Engineer: What is the target?

Analyst: A NUDIX-family hydrolase from Bacillota, or possibly one domain of it.

Engineer: And where does our 69-residue minibinder sit? These are the sequences.

Target: MILEEKTMKTEKLYEGRILNLRVDTVELSNKKYSKREIIEQKPAVVIIALDEEENVLLVRQYRKAVDKVLVELPAGKMEVGEDPLTSAHRELREETKFDAREMEFLFDSFASPGYTDEVMNYFLATDLYFSPLEQDADENVEMIKVPLKTIINEIDTYQIMDNKSIAGLMYVYLKRREK

Starting binder: GLSMKEIRELMLKVVGDNLPEFKEEAEEALEAAGDDDSMENLPQLIPAFVSFVSAKEAREFLKAYDEAS

In silico complex, binder last:
């Protein structure tokens, strides 16, 4: 039997540029209390972009949290007041230098609800054309193209290790083989 | 292409073979994501599966999917 946990007290411990940390004291079902450490993050968009040859646009970047260069789907946080569709176009242009004439919402998911409220919004981008936006000064992102047919080997071999990229690529791969 | 039931069963096989301690929990999660045969539940099914596995298991699933289809 799963019960809700009533928040008794909230303490904001850190307010950063990209995340906030709070600790909630919650009431458990037996009138006991516990603390929940929660990272607040803005929602994000994830873009599966396919060109006319069925190549997926991926990005390489250094991920300081794991101290590795990873290959990932283009992704980024929504700006304040920005709807997900607008954010998907902006992030795609910033990270890959391409925009898409077709941008279809696929699904959303929680990134890691054990400790963060971050929501990931997935989009399929097709009919791509060159339309760059400047990256933020502190971003170092390199775009690469990989054929969708070979992406299975890229998941294992090329360090595609993050859940959002795996989920998005699995979805598109299975949908393209539906029927 | 495999049906949603076949996809779900293959996902459970991959979890059971590689992460047997999570098999029962994964079965509950994958059933909760949708138990009918509609591909419209794929958006719920995939994130549930990915929550249990790493890139290795995801690749194993996709290879097995290709062989079965």
């Amino acid at each position: 039997m799963i019960l809700e946990e009533k928040t008794m007290k909230t303490e904001k411990l850190y307010e950063g540029r990209i995340l906030n940390l709070r600790v909630d004291t919650v009431e458990l079902s037996n009138k006991k209390y516990s603390k929940r450490e929660i990272i607040e993050q803005k929602p994000a968009v994830v873009i599966i972009a396919l060109d006319e040859e069925e190549n997926v646009l991926l990005v390489r970047q250094y991920r300081k949290a794991v101290d590795k260069v990873l290959v990932e789907l283009p992704a980024g946080k929504m700006e304040v007041g920005e709807d997900p569709l607008t954010s998907a176009h902006r992030e795609l242009r910033e990270e890959t230098k391409f925009d898409a004439r077709e941008m279809e919402f696929l699904f959303d998911s929680f990134a890691s609800p054990g400790y963060t409220d971050e929501v990931m919004n997935y989009f399929l981008a097709t009919d791509l054309y060159f339309s760059p936006l400047e990256q933020d000064a502190d971003e170092n992102v390199e775009m690469i193209k990989v054929p969708l047919k070979t992406i299975i080997n890229e998941i294992d071999t090329y360090q595609i290790m993050d859940n959002k990229s795996i989920a998005g690529l699995m979805y598109v791969y299975l949908k393209r083989r539906e029927k | 292409g495999l049906s949603m039931k076949e996809i779900r069963e293959l996902m459970l096989k991959v979890v059971g073979d590689n992460l047997p301690e999570f098999k029962e929990e994964a079965e509950e999660a994958l059933e909760a994501a949708g138990d009918d045969d509609s591909m419209e539940n794929l958006p719920q099914l995939i994130p549930a599966f990915v929550s249990f596995v790493s890139a290795k298991e995801a690749r194993e699933f996709l290879k097995a999917y290709d062989e079965a289809s």

Analyst: Mainly its third and fourth helices lie against the target's C-terminal helices, from K149 to R177, and a strand carrying F107, D108 and S109. Every residue numbered above 100 is the target's, and the rest are the binder's. All structures and outcomes here are computed, not measured.

Engineer: What happens with I46V and R59D?

Analyst: They are predicted to be strongly deleterious, and no reliable pose emerges. I46, in helix 3, lies against A167, M170, Y171 and L174, while R59, in helix 4, forms a salt bridge with D156. Valine may underfill that hydrophobic patch, and aspartate would put like charges together.

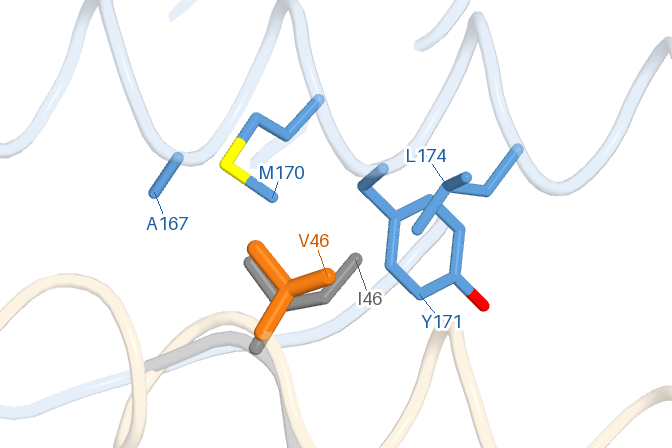
The I46V edit beside target A167, M170, Y171 and L174, with the old side chain gray, the new one orange and target residues blue. Throughout, dashed lines are the polar contacts of just the one model drawn; the discussion ignores those that don't recur across predictions.

Engineer: How about V50Q with S69Q?

Analyst: This candidate is superior by the score and becomes the baseline. V50 touches N163, I166 and A167; glutamine gives up I166 but hydrogen-bonds to the N163 backbone. At the binder's C-terminus, Q69 rests against R177, where serine makes a hydrogen bond. D66 loses its salt bridge to R177, so the gain comes with tradeoffs.

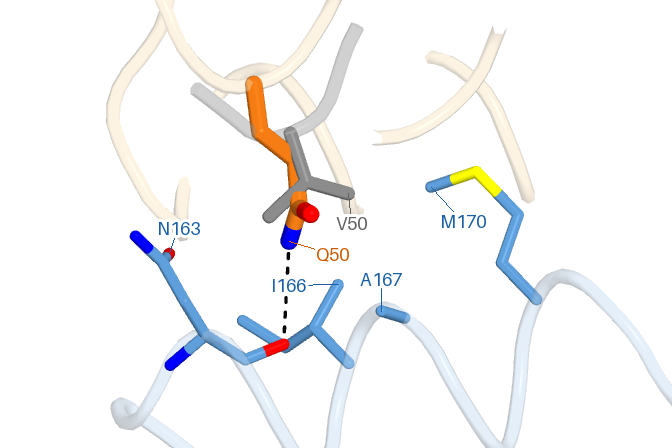
V50Q near target N163, I166, A167 and M170.

Engineer: And I46L with Y65K?

Analyst: Far inferior by the score, with no dependable placement. In the baseline, Y65 in helix 4 covers Y173, L174 and R177. Lysine removes the ring and brings positive charge near R177. Leucine keeps position 46 hydrophobic, but its different branching may fit poorly.

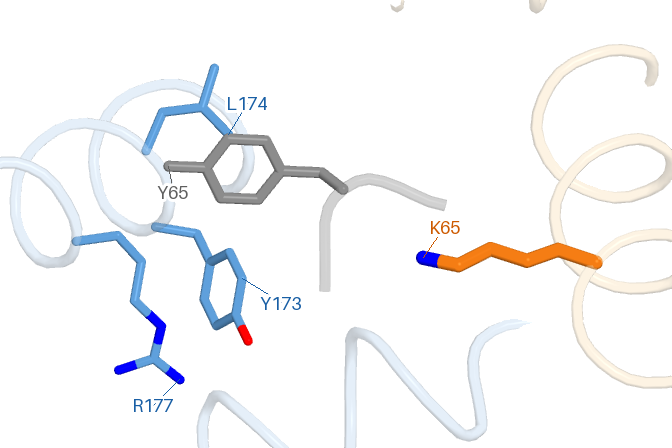
Y65K overlaid on the baseline pose, with target Y173, L174 and R177.

Engineer: What do L42Y, F61H and L62I do?

Analyst: The prediction is strongly deleterious, and the pose is uncertain. L42, in helix 3, meets Y171, L174 and K175. In helix 4, F61 meets M170 and L174, and L62 meets I152 and M170. Added bulk, added polarity or altered branching could each upset this largely nonpolar packing.

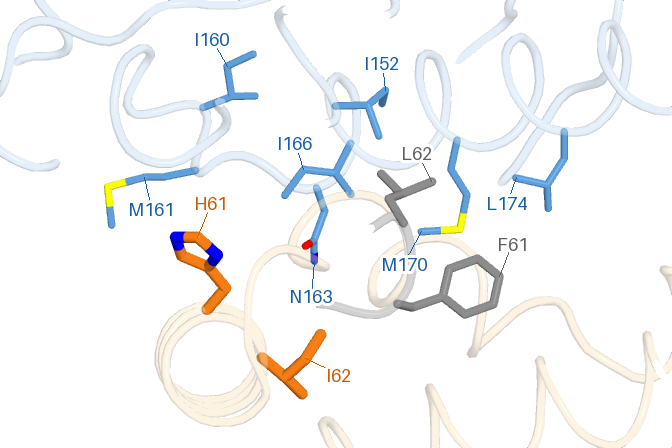
F61H and L62I overlaid on the baseline pose, near target I152, M170 and L174.

Engineer: Take I46Q and Q50I.

Analyst: That pair is much inferior by the score and cannot be placed with confidence. Q46 would put a polar amide against A167, M170 and Y171, which is probably costly. Isoleucine at 50 also cannot make glutamine's hydrogen bond to N163.

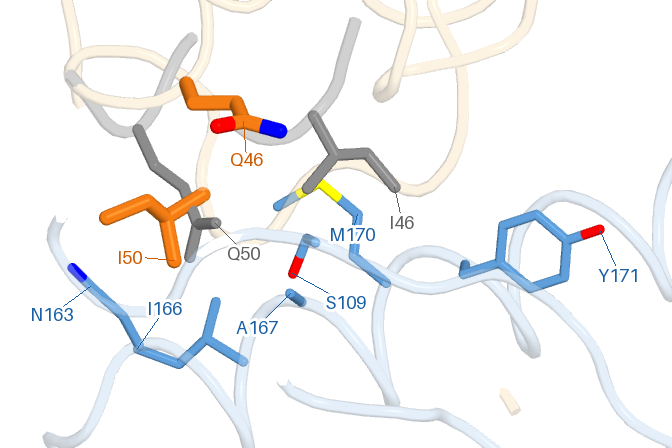
I46Q and Q50I overlaid on the baseline pose, near target N163, A167, M170 and Y171.

Engineer: What about L42F, L62F and K63R?

Analyst: They are predicted to be highly deleterious, again without a trustworthy pose. Rings may be too bulky where L42 meets Y171 and L174, or where L62 meets I152 and M170. K63, in helix 4, only grazes I152 and N153, and arginine keeps its charge.

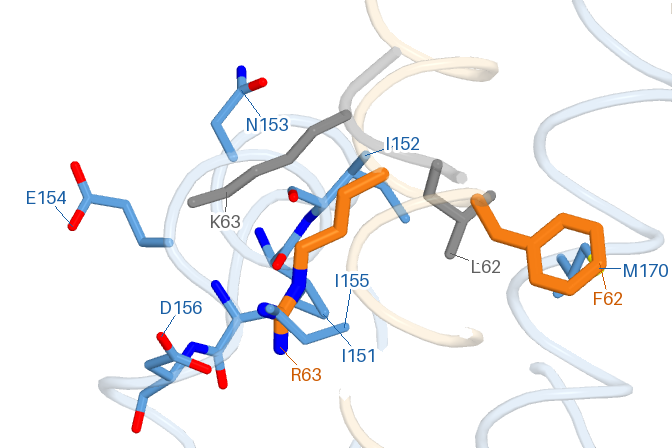
L62F and K63R overlaid on the baseline pose, near target I152, N153 and M170.

Engineer: How do Q50W, A58G and Y65W fare?

Analyst: By the score they are far inferior, and the pose is unresolved. Tryptophan could crowd N163 and A167 at position 50, or Y173, L174 and R177 at position 65. A58 only brushes I166 and M170, but glycine there may destabilize helix 4.

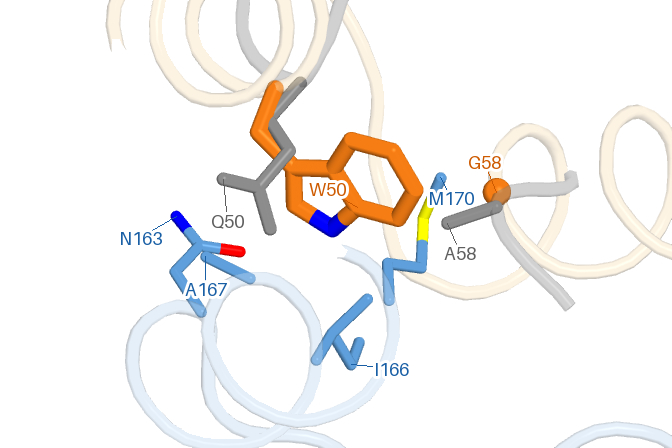
Q50W and A58G beside target N163, I166, A167 and M170.

Engineer: And I46F with A58L?

Analyst: A strongly deleterious effect is predicted, with no convincing arrangement of the chains. Both edits add bulk facing M170, where isoleucine already packs and alanine sits close by. Overfilling is plausible, though either edit could be responsible.

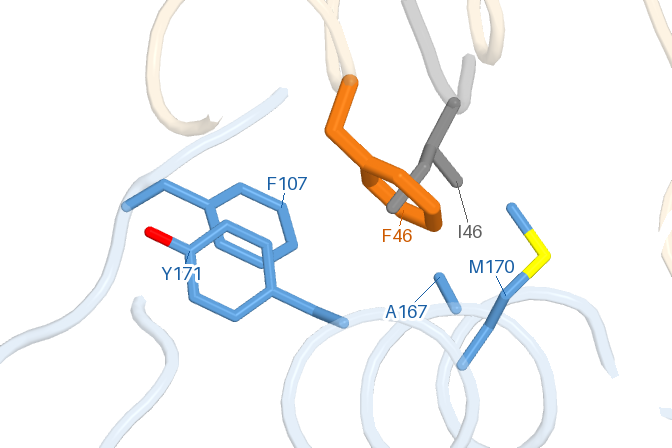
I46F among target F107, A167, M170 and Y171.

Engineer: What comes of L62V and K63R?

Analyst: The candidate is far inferior by the score, although it has a pose. V62 keeps I152 and picks up Y173 but loses M170, while R63 just skims N153. Elsewhere, M39 loses L174, R59 loses I155 and Y65 loses Y173. I infer that the shorter valine loosens the packing, but it is not isolated.

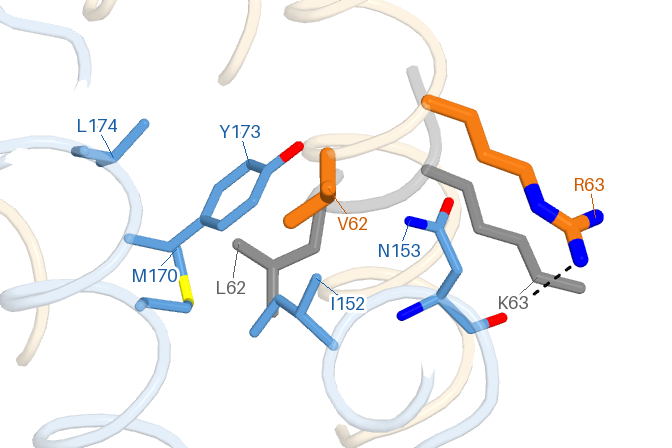
L62V and K63R beside target I152, N153, M170 and Y173.

Engineer: How about P47L and K63Q?

Analyst: They are predicted to be beneficial, and both enter the baseline. P47, in helix 3, has no consistent contact in the preceding baseline, whereas leucine reaches S109 on the strand. Unlike the glancing lysine, Q63 hydrogen-bonds to both the side chain and backbone of N153, a natural match for an amide. R59 also shifts from I155 to N153. Either edit could supply the gain.

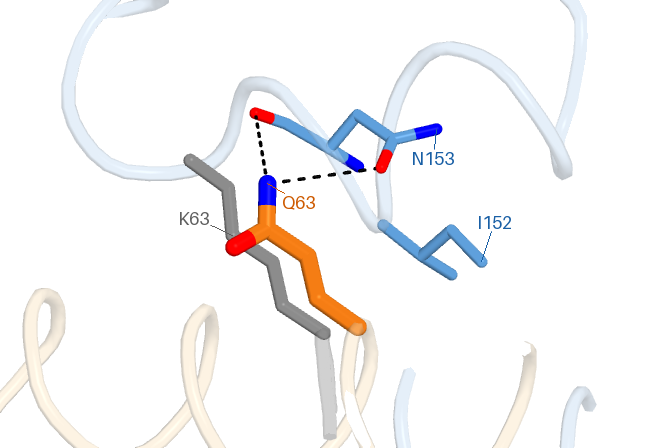
K63Q next to target I152 and N153.

Engineer: What of L47H with A58L?

Analyst: The score makes it much inferior. H47 meets S109 as leucine does, and L58 presses on I166 and M170, which alanine scarcely reaches. However, L62 loses M170 and Q63 loses its bond to the N153 backbone. The larger residue at 58 may displace helix 4, trading established contacts for new ones.

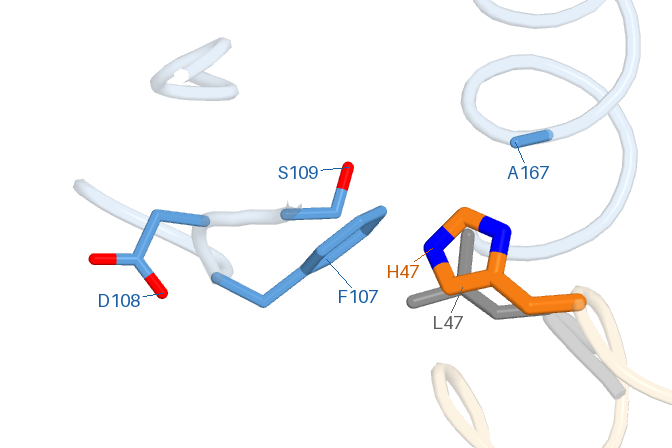
L47H beside target F107, D108, S109 and A167.

Engineer: And P43G with L47R?

Analyst: These are predicted to be strongly deleterious. R47 keeps S109 and adds a salt bridge and a backbone hydrogen bond with D108. But P43, in helix 3, sits against F107 and Y171, which glycine hardly touches. R59 loses N153, and Q63 loses its backbone bond there. The new charge pair apparently cannot offset these losses.

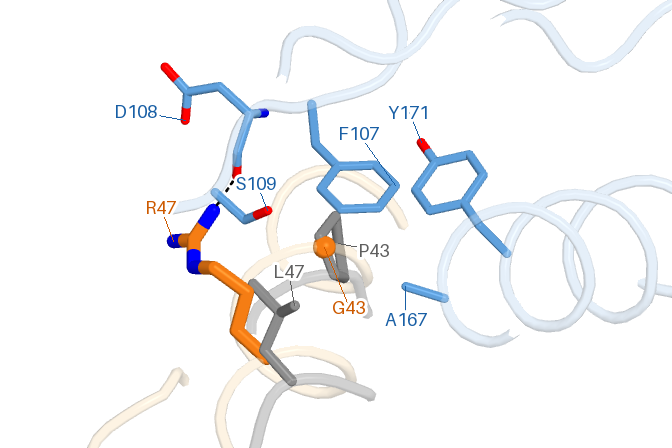
L47R and P43G near target F107, D108, S109 and Y171.

Engineer: What do Q50V, A55S and Q69S give?

Analyst: A candidate superior by the score, which becomes the baseline. Positions 50 and 69 return to their starting residues. V50 gives up the N163 hydrogen bond but retains packing on N163, I166 and A167, and S69 loses a faint contact with R177. In helix 4, A55 touches D156; serine adds I155 and a hydrogen bond to the I160 backbone. L47 also gains F107. The earlier glutamines seem dispensable in this setting.

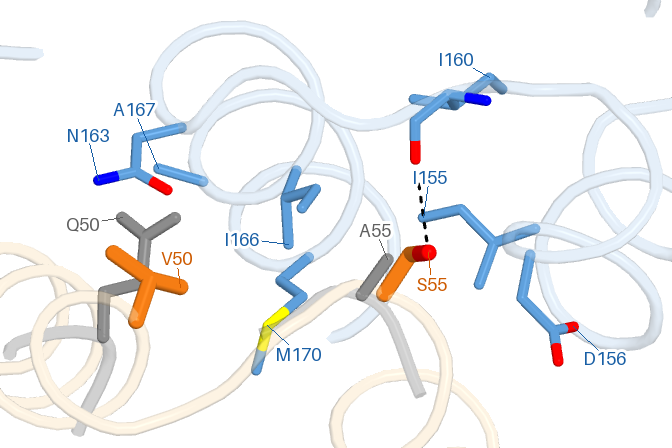
Q50V and A55S near target I155, D156, I160, N163, I166 and A167.

Engineer: How about G1Y and Y65Q?

Analyst: The predicted effect is strongly deleterious, with no credible pose. G1, at the binder's N-terminus, makes a backbone-to-backbone hydrogen bond with R177, which a bulky tyrosine might hinder. Glutamine at 65 removes the ring lying on L174 and R177.

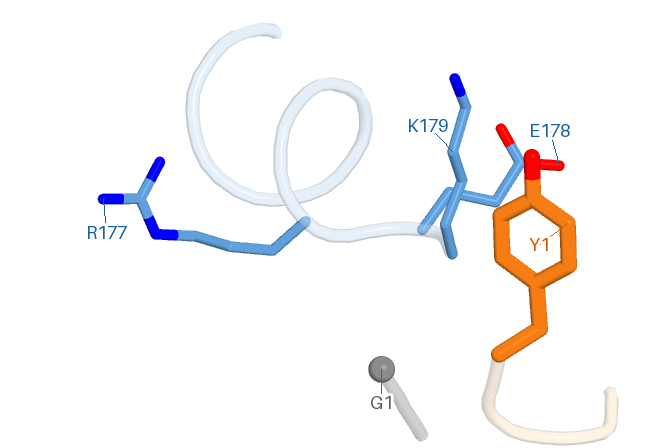
G1Y overlaid on the baseline pose, with target R177, E178 and K179.

Engineer: And P43A with S55A?

Analyst: They are predicted to be roughly neutral, so the baseline stays. A43 still contacts F107 and Y171, suggesting that a small nonpolar side chain suffices. A55 keeps I155 and D156 but loses the I160 hydrogen bond, and Q63 loses its backbone bond to N153. That cautions against crediting serine alone for the preceding gain.

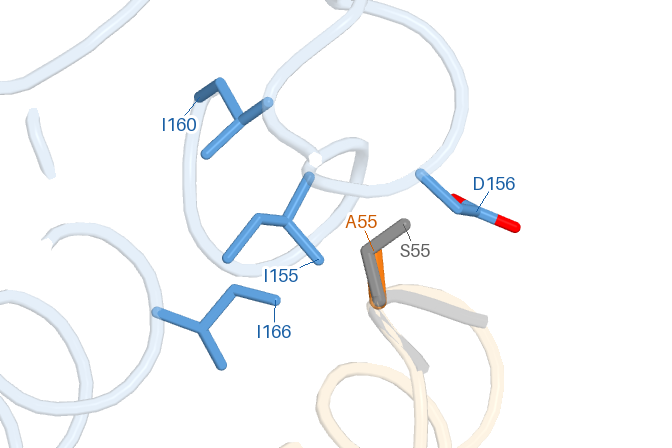
S55A beside target I155, D156, I160 and I166.

Engineer: Which design is best overall?

Analyst: The one carrying P47L, A55S and K63Q relative to the start. It is far superior to the start by the score, and its interface is predicted with confidence.

Final binder: GLSMKEIRELMLKVVGDNLPEFKEEAEEALEAAGDDDSMENLPQLILAFVSFVSSKEAREFLQAYDEAS

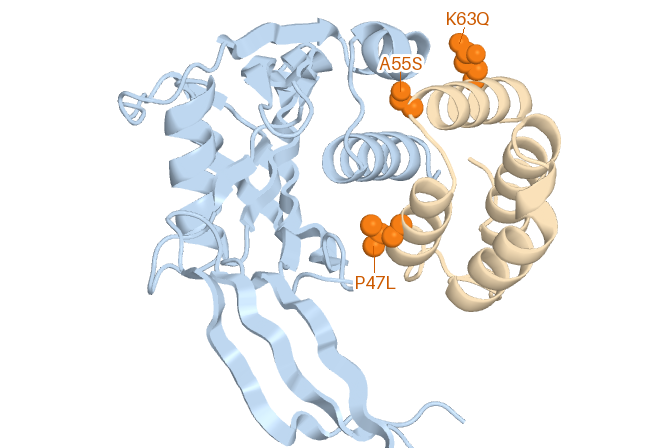
The whole final complex, with the target pale blue, the binder pale orange and side chains that differ from the start as orange spheres.

Engineer: So what does this target want from a binder?

Analyst: The predictions favor closely fitted hydrophobic side chains over the target's A167, M170, Y171 and L174: the binder's L42, I46, F49, F61, L62 and Y65. Every candidate altering 42, 46, 61, 62 or 65 falls sharply, even with conservative replacements, though always alongside other edits. Toward the target's F107 and S109, they favor proline or alanine at binder position 43 and leucine at 47. Valine or glutamine suits 50, alanine suits 58, and serine or alanine suits 55.

At the rim, they favor matched polar partners: binder R59 with target D156, Q63 with N153, and D66 with K149 and Y173. They argue against extra bulk or polarity in the hydrophobic center, glycine at 43 or 58, like charges facing each other, and new contacts that cost existing packing.